The starting design is an 88-residue, three-helix minibinder that lays its third helix against a phage integrase SAM-like domain-containing protein from Muribaculaceae, with its second helix supporting the interface.

Target sequence: MKKNTFKILYHIRGNYTNKDGKCPITVRIAVNGEYARINSTLAVEPELWDVKAGKAIGRSAKVLEINKRLEDMRVVLKEHYYDILNRHGYVTAEMVKNAFTGVTAKEESLVPLYLQHLEDTKKLVGLSKADPTYRKYERMYRRVVEFMKKKYNITDIPLREIKTSFITDLEFFLRTEYKYSQNTTYKCTGGKTMRKWEG

Starting binder: MKIEFYKLIEKFEKFMEKLMEDDDDELLEKFEKEFEKFEKKFEEHIKELEKYIEEHGDDDAKEDIQDMFKQFAKLKIKFIFVFGFIFD

Modelled complex:
């Protein structure tokens, strides 16, 4: 087993400048060969950046402030790294990133991912709240939450715990609580109406 | 293995498109049966890969597992979304 490795690297994209002629400084968290990136909210003129040292060059008040804030950030990230490692016995770059950004480090679960998909659907296709597709997904979200509460007395479920049985139990709940009828299967599509459902 | 996994993901996504167009109970039951088989194979594969990573510390394999979990999680959520069209 390899030794645990932890590195914080700062870099800029020298070919990208903002309005002020400065390049944003990106923070790279490297843990055991895995990495995550954080925006430092700092920017520096590319001619004032030492790529190898990963810091700003000079003795002006602005340069000293940039380097101080970068070092402060390194200390905070290092504290998160050791705290996570001590608590869990292992650590990843994403865990350190989540702790630093104030995102609660947790295993991915159904509710946040479902809500993120709803928001992405809305943005991707420019859908309004009244759009039929968005409404179907939003209505299903509410039914899934109700199902989890009634069947399992839970408010969320880790993705690893979602088995096919969860999905088939959800199907049974939908059929029994919301009484879906064969009329749903008679919807006209392309000028054609066919009965295809017996349930 | 990696290529086979993503091909199966694509297969199920296409199958879901058929379900949203034609909400036949027999088609849904067939899909659920095939999905359960895929889930079992995925879980077995992941256990083998996790053992391999524990023994060898392969960072590329660890990244592959993270991506495979992410893609399978997206597939499960899409399957739940299909119920929004079937049980509208």
């Amino acid at each position: 087993m390899k030794k645990n490795t932890f590195k914080i690297l700062y870099h800029i994209r020298g070919n990208y400048t903002n309005k002020d002629g400065k390049c944003p400084i990106t923070v790279r968290i490297a843990v055991n060969g895995e990495y995550a990136r954080i925006n430092s909210t700092l920017a520096v003129e590319p001619e004032l950046w030492d790529v190898k040292a990963g810091k700003a060059i000079g003795r002006s008040a602005k340069v000293l402030e940039i380097n101080k804030r970068l070092e402060d950030m390194r200390v905070v990230l290092k504290e998160h790294y050791y705290d996570i490692l001590n608590r869990h016995g292992y650590v990843t770059a994403e865990m350190v990133k989540n702790a630093f950004t104030g995102v609660t480090a947790k295993e991915e679960s159904l509710v946040p991912l479902y809500l993120q998909h709803l928001e992405d659907t809305k943005k991707l296709v420019g859908l309004s709240k009244a759009d039929p597709t968005y409404r179907k997904y939003e209505r299903m979200y509410r039914r899934v939450v109700e199902f989890m509460k009634k069947k399992y007395n839970i408010t969320d479920i880790p993705l690893r715990e979602i088995k096919t049985s969860f999905i088939t139990d959800l199907e049974f709940f939908l059929r029994t609580e919301y009484k879906y009828s064969q009329n749903t299967t008679y919807k006209c599509t392309g000028g054609k109406t066919m009965r295809k459902w017996e349930g | 293995m990696k290529i086979e996994f993503y091909k199966l993901i694509e297969k199920f996504e296409k199958f879901m498109e058929k379900l949203m167009e034609d909400d036949d109970d027999e088609l849904l039951e067939k899909f659920e049966k095939e999905f359960e088989k895929f889930e079992k194979k995925f879980e077995e594969h992941i256990k083998e890969l996790e053992k391999y990573i524990e023994e060898h510390g392969d960072d590329d394999a660890k990244e592959d597992i993270q991506d495979m979990f992410k893609q399978f999680a997206k597939l499960k959520i899409k399957f739940i979304f299909v119920f929004g069209f079937i049980f509208d």

Every structure and outcome here is a computed prediction, and none has been confirmed by experiment.

On binder helix 3, I77, F79, I80, F81 and F83 cover a largely hydrophobic target surface that includes L110, L113, Y114, M140, I167 and L170. At the binder's tip, D88 forms salt bridges with target K136 and R139, while helix 2 presents glutamates to target K163 and T164. Each candidate is built on and compared with the baseline, the best design so far.

We begin with L28I, E39M and E43D, all on helix 2. Binder L28 grazes target E171 and R175, E39 rests on target K163 and hydrogen-bonds to the backbone and side chain of T164, and E43 forms a salt bridge with K163. On evaluation, this candidate is predicted to bind more weakly than the baseline, and it has no reliable placement. Methionine cannot replace glutamate's hydrogen bonds, a plausible cost, but the edits cannot be judged separately.

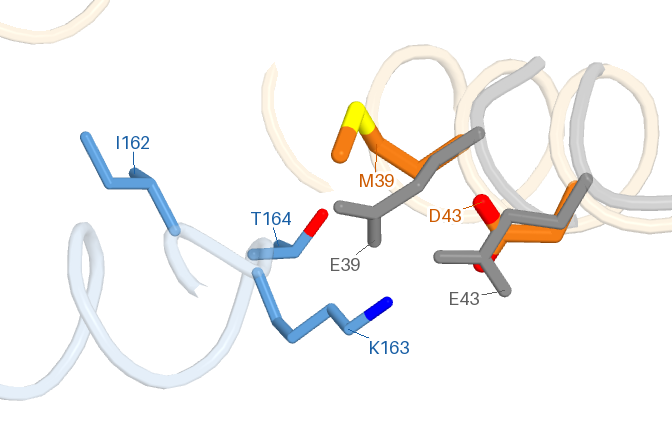
E39M and E43D, laid onto the earlier pose near target I162, K163 and T164, with old side chains gray, new ones orange and target residues blue. Only one of the repeated predictions is pictured each time, with dashes for its possible hydrogen bonds; the text counts only contacts that most of the models share.

Next is F87N, at the end of helix 3. Binder F87 lies against target E171, L174, R175 and Y180, and has backbone hydrogen bonds with R143 and Y180. Incorporating F87N is expected to reduce affinity sharply. The pose becomes uncertain, perhaps because a small polar amide covers this patch poorly.

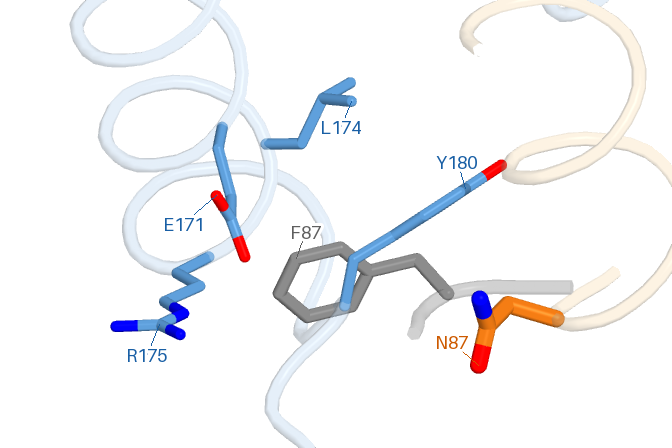
F87N beside target E171, L174, R175 and Y180.

L28H changes only the binder leucine that skims target E171 and R175. The modeled complex suggests that it loosens binding. Histidine gains a hydrogen bond to target E171, but the binder shifts and its D25 loses a salt bridge with target R175. A local gain may thus be outweighed by a loss nearby.

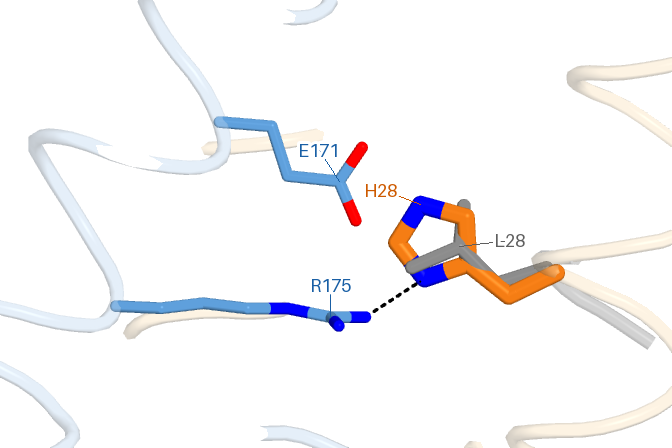
L28H near target E171 and R175, with the old binder laid onto the new pose.

D23H alters a binder loop residue with no consistent target contact. Honestly, this prediction looks like a wash. The pose moves and histidine meets target T185, a contact that seems to add little. The starting design remains the baseline.

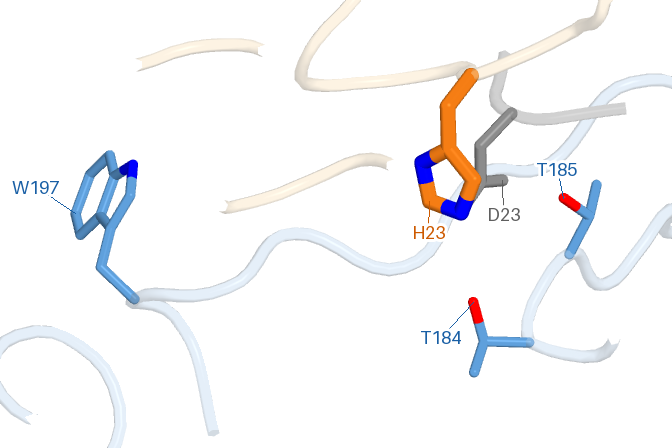
D23H with target T184, T185 and W197.

D25E, F85L and F87L come together. Binder D25 pairs with target R175, F85 leans on target K136 and Y137, and F87 covers the patch around target L174. The combination appears detrimental to predicted binding, and yields no dependable pose. Shrinking two nearby rings may remove too much packing here, although the longer acid could also contribute.

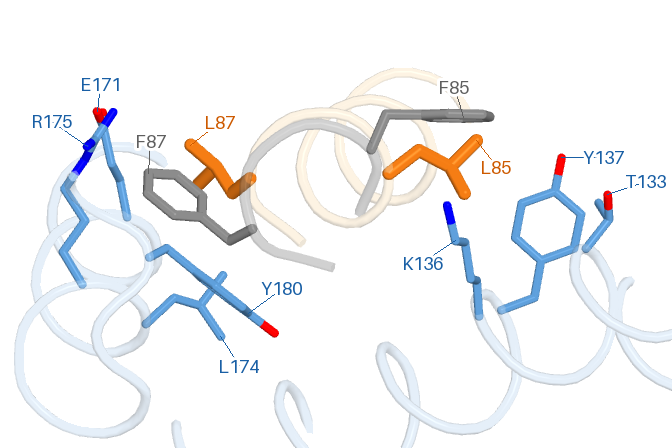
F87L and F85L among target K136, Y137, L174, R175 and Y180.

F87W puts a larger ring where the binder meets target E171, L174, R175 and Y180. This candidate is computed to bind far more weakly than the baseline. There is no trustworthy pose to inspect, but tryptophan may be too bulky for the site. Aromatic character alone seems insufficient.

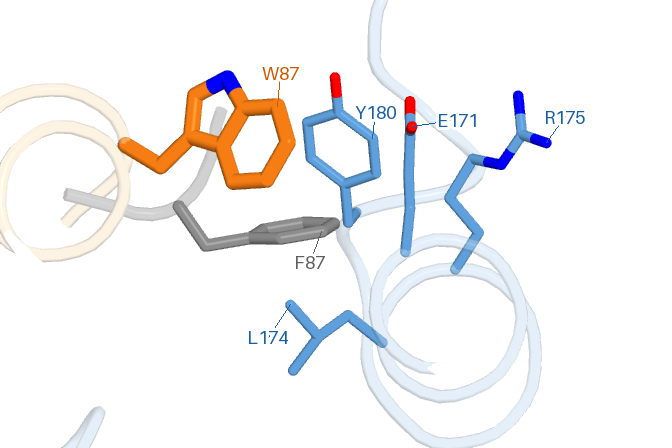
F87W alongside target E171, L174, R175 and Y180.

G84A adds a methyl group to helix 3, where glycine only brushes target K136 and M140. Incorporating it is predicted to boost affinity. The pose adjusts, and alanine nestles against target K136, Y137 and M140. It probably fills a small gap, and may also steady the helix, since alanine favors that conformation more than glycine does. G84A joins the baseline.

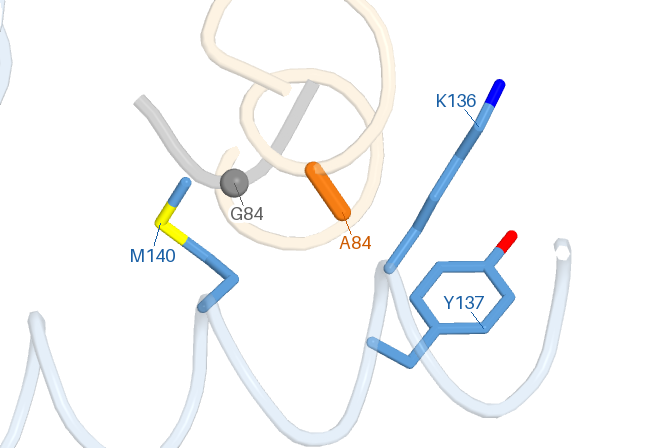
G84A with target K136, Y137 and M140.

The next candidate combines M16A, E32V, F69R and F87L. Binder M16, on helix 1, has no regular target partner, and E32 sits near the like charge of target E171. Binder F69 now touches target R160, while F87 touches target E171, L174 and R175. The modeled complex suggests looser binding, so these edits are dropped.

In the shifted pose, V32 removes the like-charge pairing, L87 contacts target L174, R175 and Y180, and binder K70 reaches target E108. However, R69 has no stable contact, possibly because target R160 repels it. Binder I80 also leaves target F166, and D88 loses its salt bridge with target K136. No single edit can be blamed.

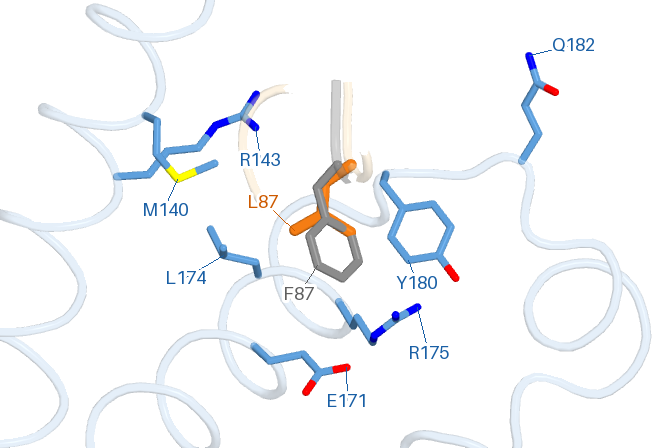
F87L near target E171, L174, R175 and Y180.

Now consider E21Y, F79M, I80V and F87A. Binder E21 makes no lasting contact, F79 rests on target I167, I80 sits among target L110, F166 and L170, and F87 covers the target's L174 patch. This set appears strongly detrimental to predicted binding. The binder cannot be placed with confidence, and reshaping or trimming several hydrophobic side chains at once is a likely cause.

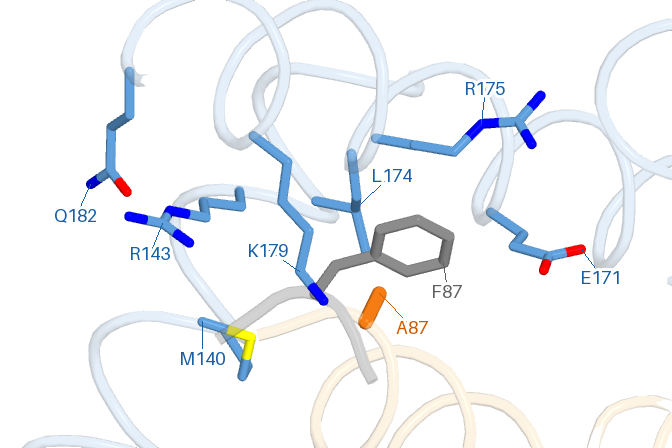
F87A with target R143, E171, L174 and R175.

D88S removes the binder side-chain charge that pairs with target K136 and R139. The candidate is predicted to bind about as strongly as the baseline. Serine still touches K136, but the salt bridges go, and the shifted binder loses the contact between its F69 and target R160. Those bridges may be worth little because water competes for charges at a chain end. D88 stays.

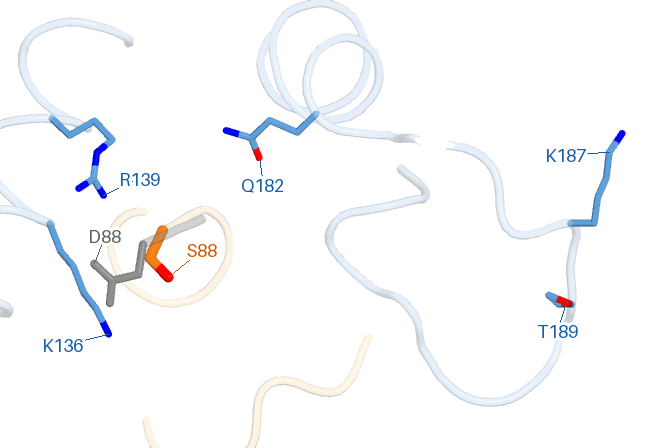
D88S near target K136, R139 and K187.

F35L replaces a helix 2 ring that lightly touches target T164 and I167. Incorporating it is expected to raise affinity. Leucine settles on T164 and the pose shifts, bringing binder I77 against target I162 and binder I80 against target I167. The smaller side chain may let the neighboring helix seat more closely. F35L is carried forward.

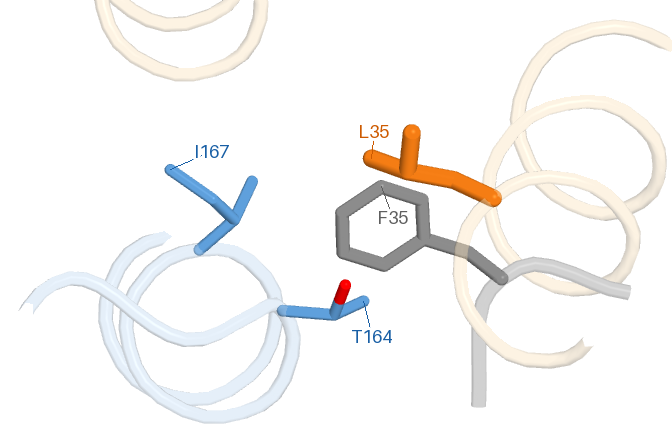
F35L beside target T164 and I167.

F69H, K76V, F83L and F87L all lie on helix 3. In this baseline, binder F69 has no persistent contact, while K76 touches target I162 and I167 and hydrogen-bonds to the I162 backbone. Binder F83 spans target M140, I167, L170, E171 and L174, and F87 still meets target E171, L174 and R175. The modeled complex suggests that the set tightens binding, and all four edits are kept.

The binder repositions, with H69 on target R160, V76 on target I162 and I167, and L83 on target E171. Binder L87 meets target Y180 and has a backbone hydrogen bond with S181. Binder K70 gains a salt bridge with target E108 and packing against L159, while binder D25 loses target R175 and binder I77 loses target L159 and I162. This mixed exchange does not clearly explain the gain. Notice that F87L also occurs in two losing candidates, so grouped edits say little about any one member.

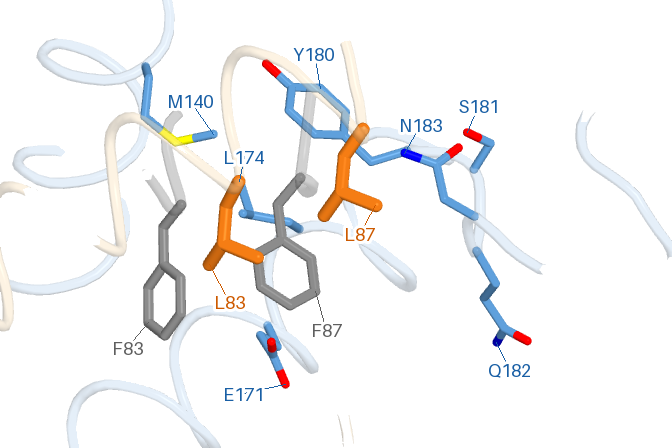
F87L and F83L among target M140, E171, L174, Y180 and S181.

F85L is now tried alone, with binder F85 resting on target T133 and R195. Honestly, the modeled mutant looks neither better nor worse. Leucine contacts target Y137 instead, and binder D88 loses touch with target Y180. The trade may be roughly even, and F85 stays.

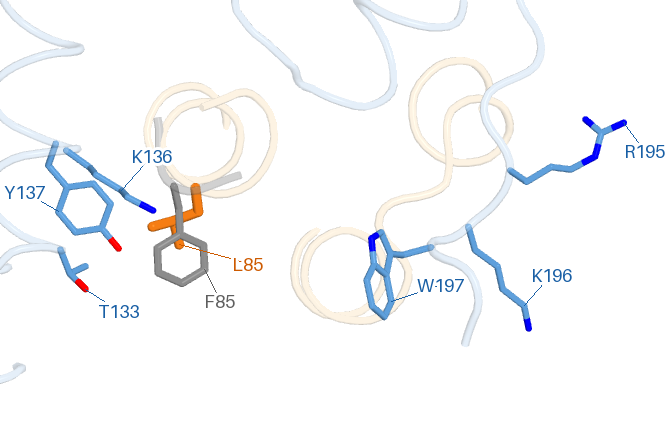
F85L with target T133, Y137 and R195.

E43R, D58H and K70R follow. Binder E43 pairs with target K163, loop residue D58 has no settled contact, and K70 pairs with target E108 while touching L159. Together they appear beneficial to predicted binding, and enter the baseline. R43 gives up the salt bridge but still lies along K163, and donates hydrogen bonds to the backbone of target R160 and I162. R70 keeps lysine's contacts, and H58 gains none. Arginine's reach to the backbone is an attractive explanation, though no candidate isolates it.

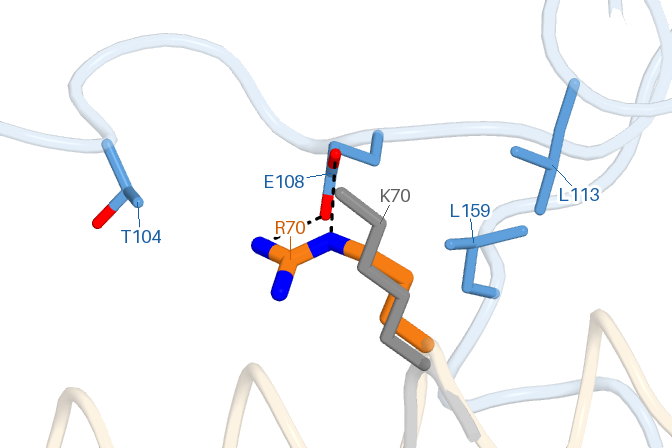
K70R near target E108, L113 and L159.

F85L returns on this baseline, where binder F85 touches target T133, C188 and R195. It appears inconsequential for predicted binding and is not kept. Leucine again finds target Y137. As the pose shifts, binder D88 gains a backbone hydrogen bond with target S181 but loses its packing on K136 and Y180 and its salt bridge with R139. These changes may offset one another or simply matter little.

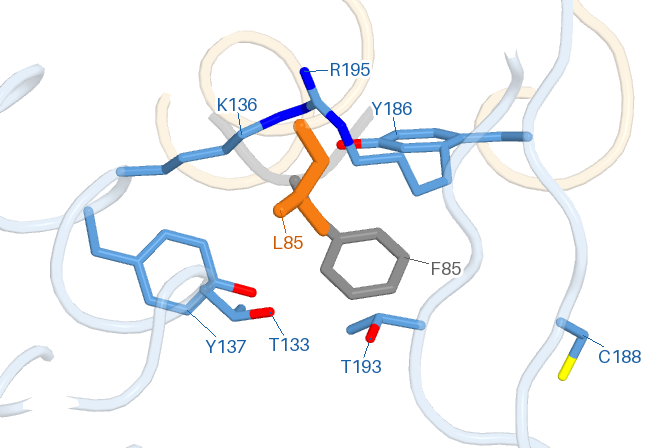
F85L among target T133, Y137, C188 and R195.

The best design overall carries F35L, E43R, D58H, F69H, K70R, K76V, F83L, G84A and F87L. It is predicted to bind far better than the start, with a confidently modeled interface.

Final binder: MKIEFYKLIEKFEKFMEKLMEDDDDELLEKFEKELEKFEKKFREHIKELEKYIEEHGHDDAKEDIQDMHRQFAKLVIKFIFVLAFILD

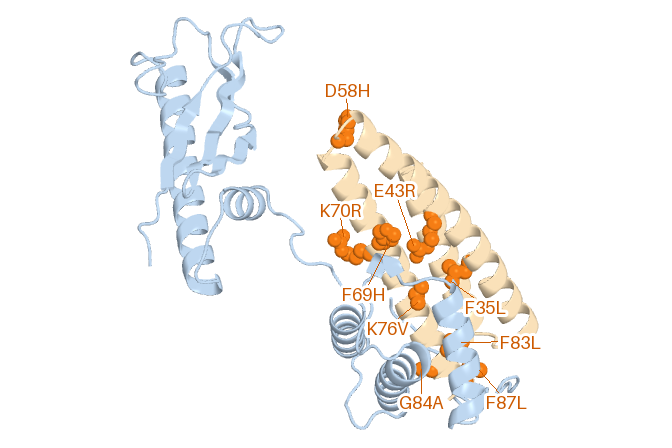
The whole final complex, with the target pale blue, the binder pale orange and side chains that differ from the start as orange spheres.

For this target, the predictions favor a hydrophobic face on helix 3. Binder V76, I77, F79, I80 and F81 cover the surface around target L110, Y114, Y137, I167 and L170. Fit seems to matter more than bulk: alanine beats glycine at binder position 84 and leucine beats phenylalanine at 35, the only gains traced to single edits. Position 85 accepts phenylalanine or leucine, and 88 accepts aspartate or serine.

Around that face, the favored design places binder E39 at target T164, R43 at the backbone of target R160 and I162, and R70 opposite target E108. Binder position 87 suits phenylalanine, or leucine alongside the edits kept with it. The predictions argue against asparagine or tryptophan there, against histidine at 28, and, less conclusively, against trimming positions 79, 80 and 87 together.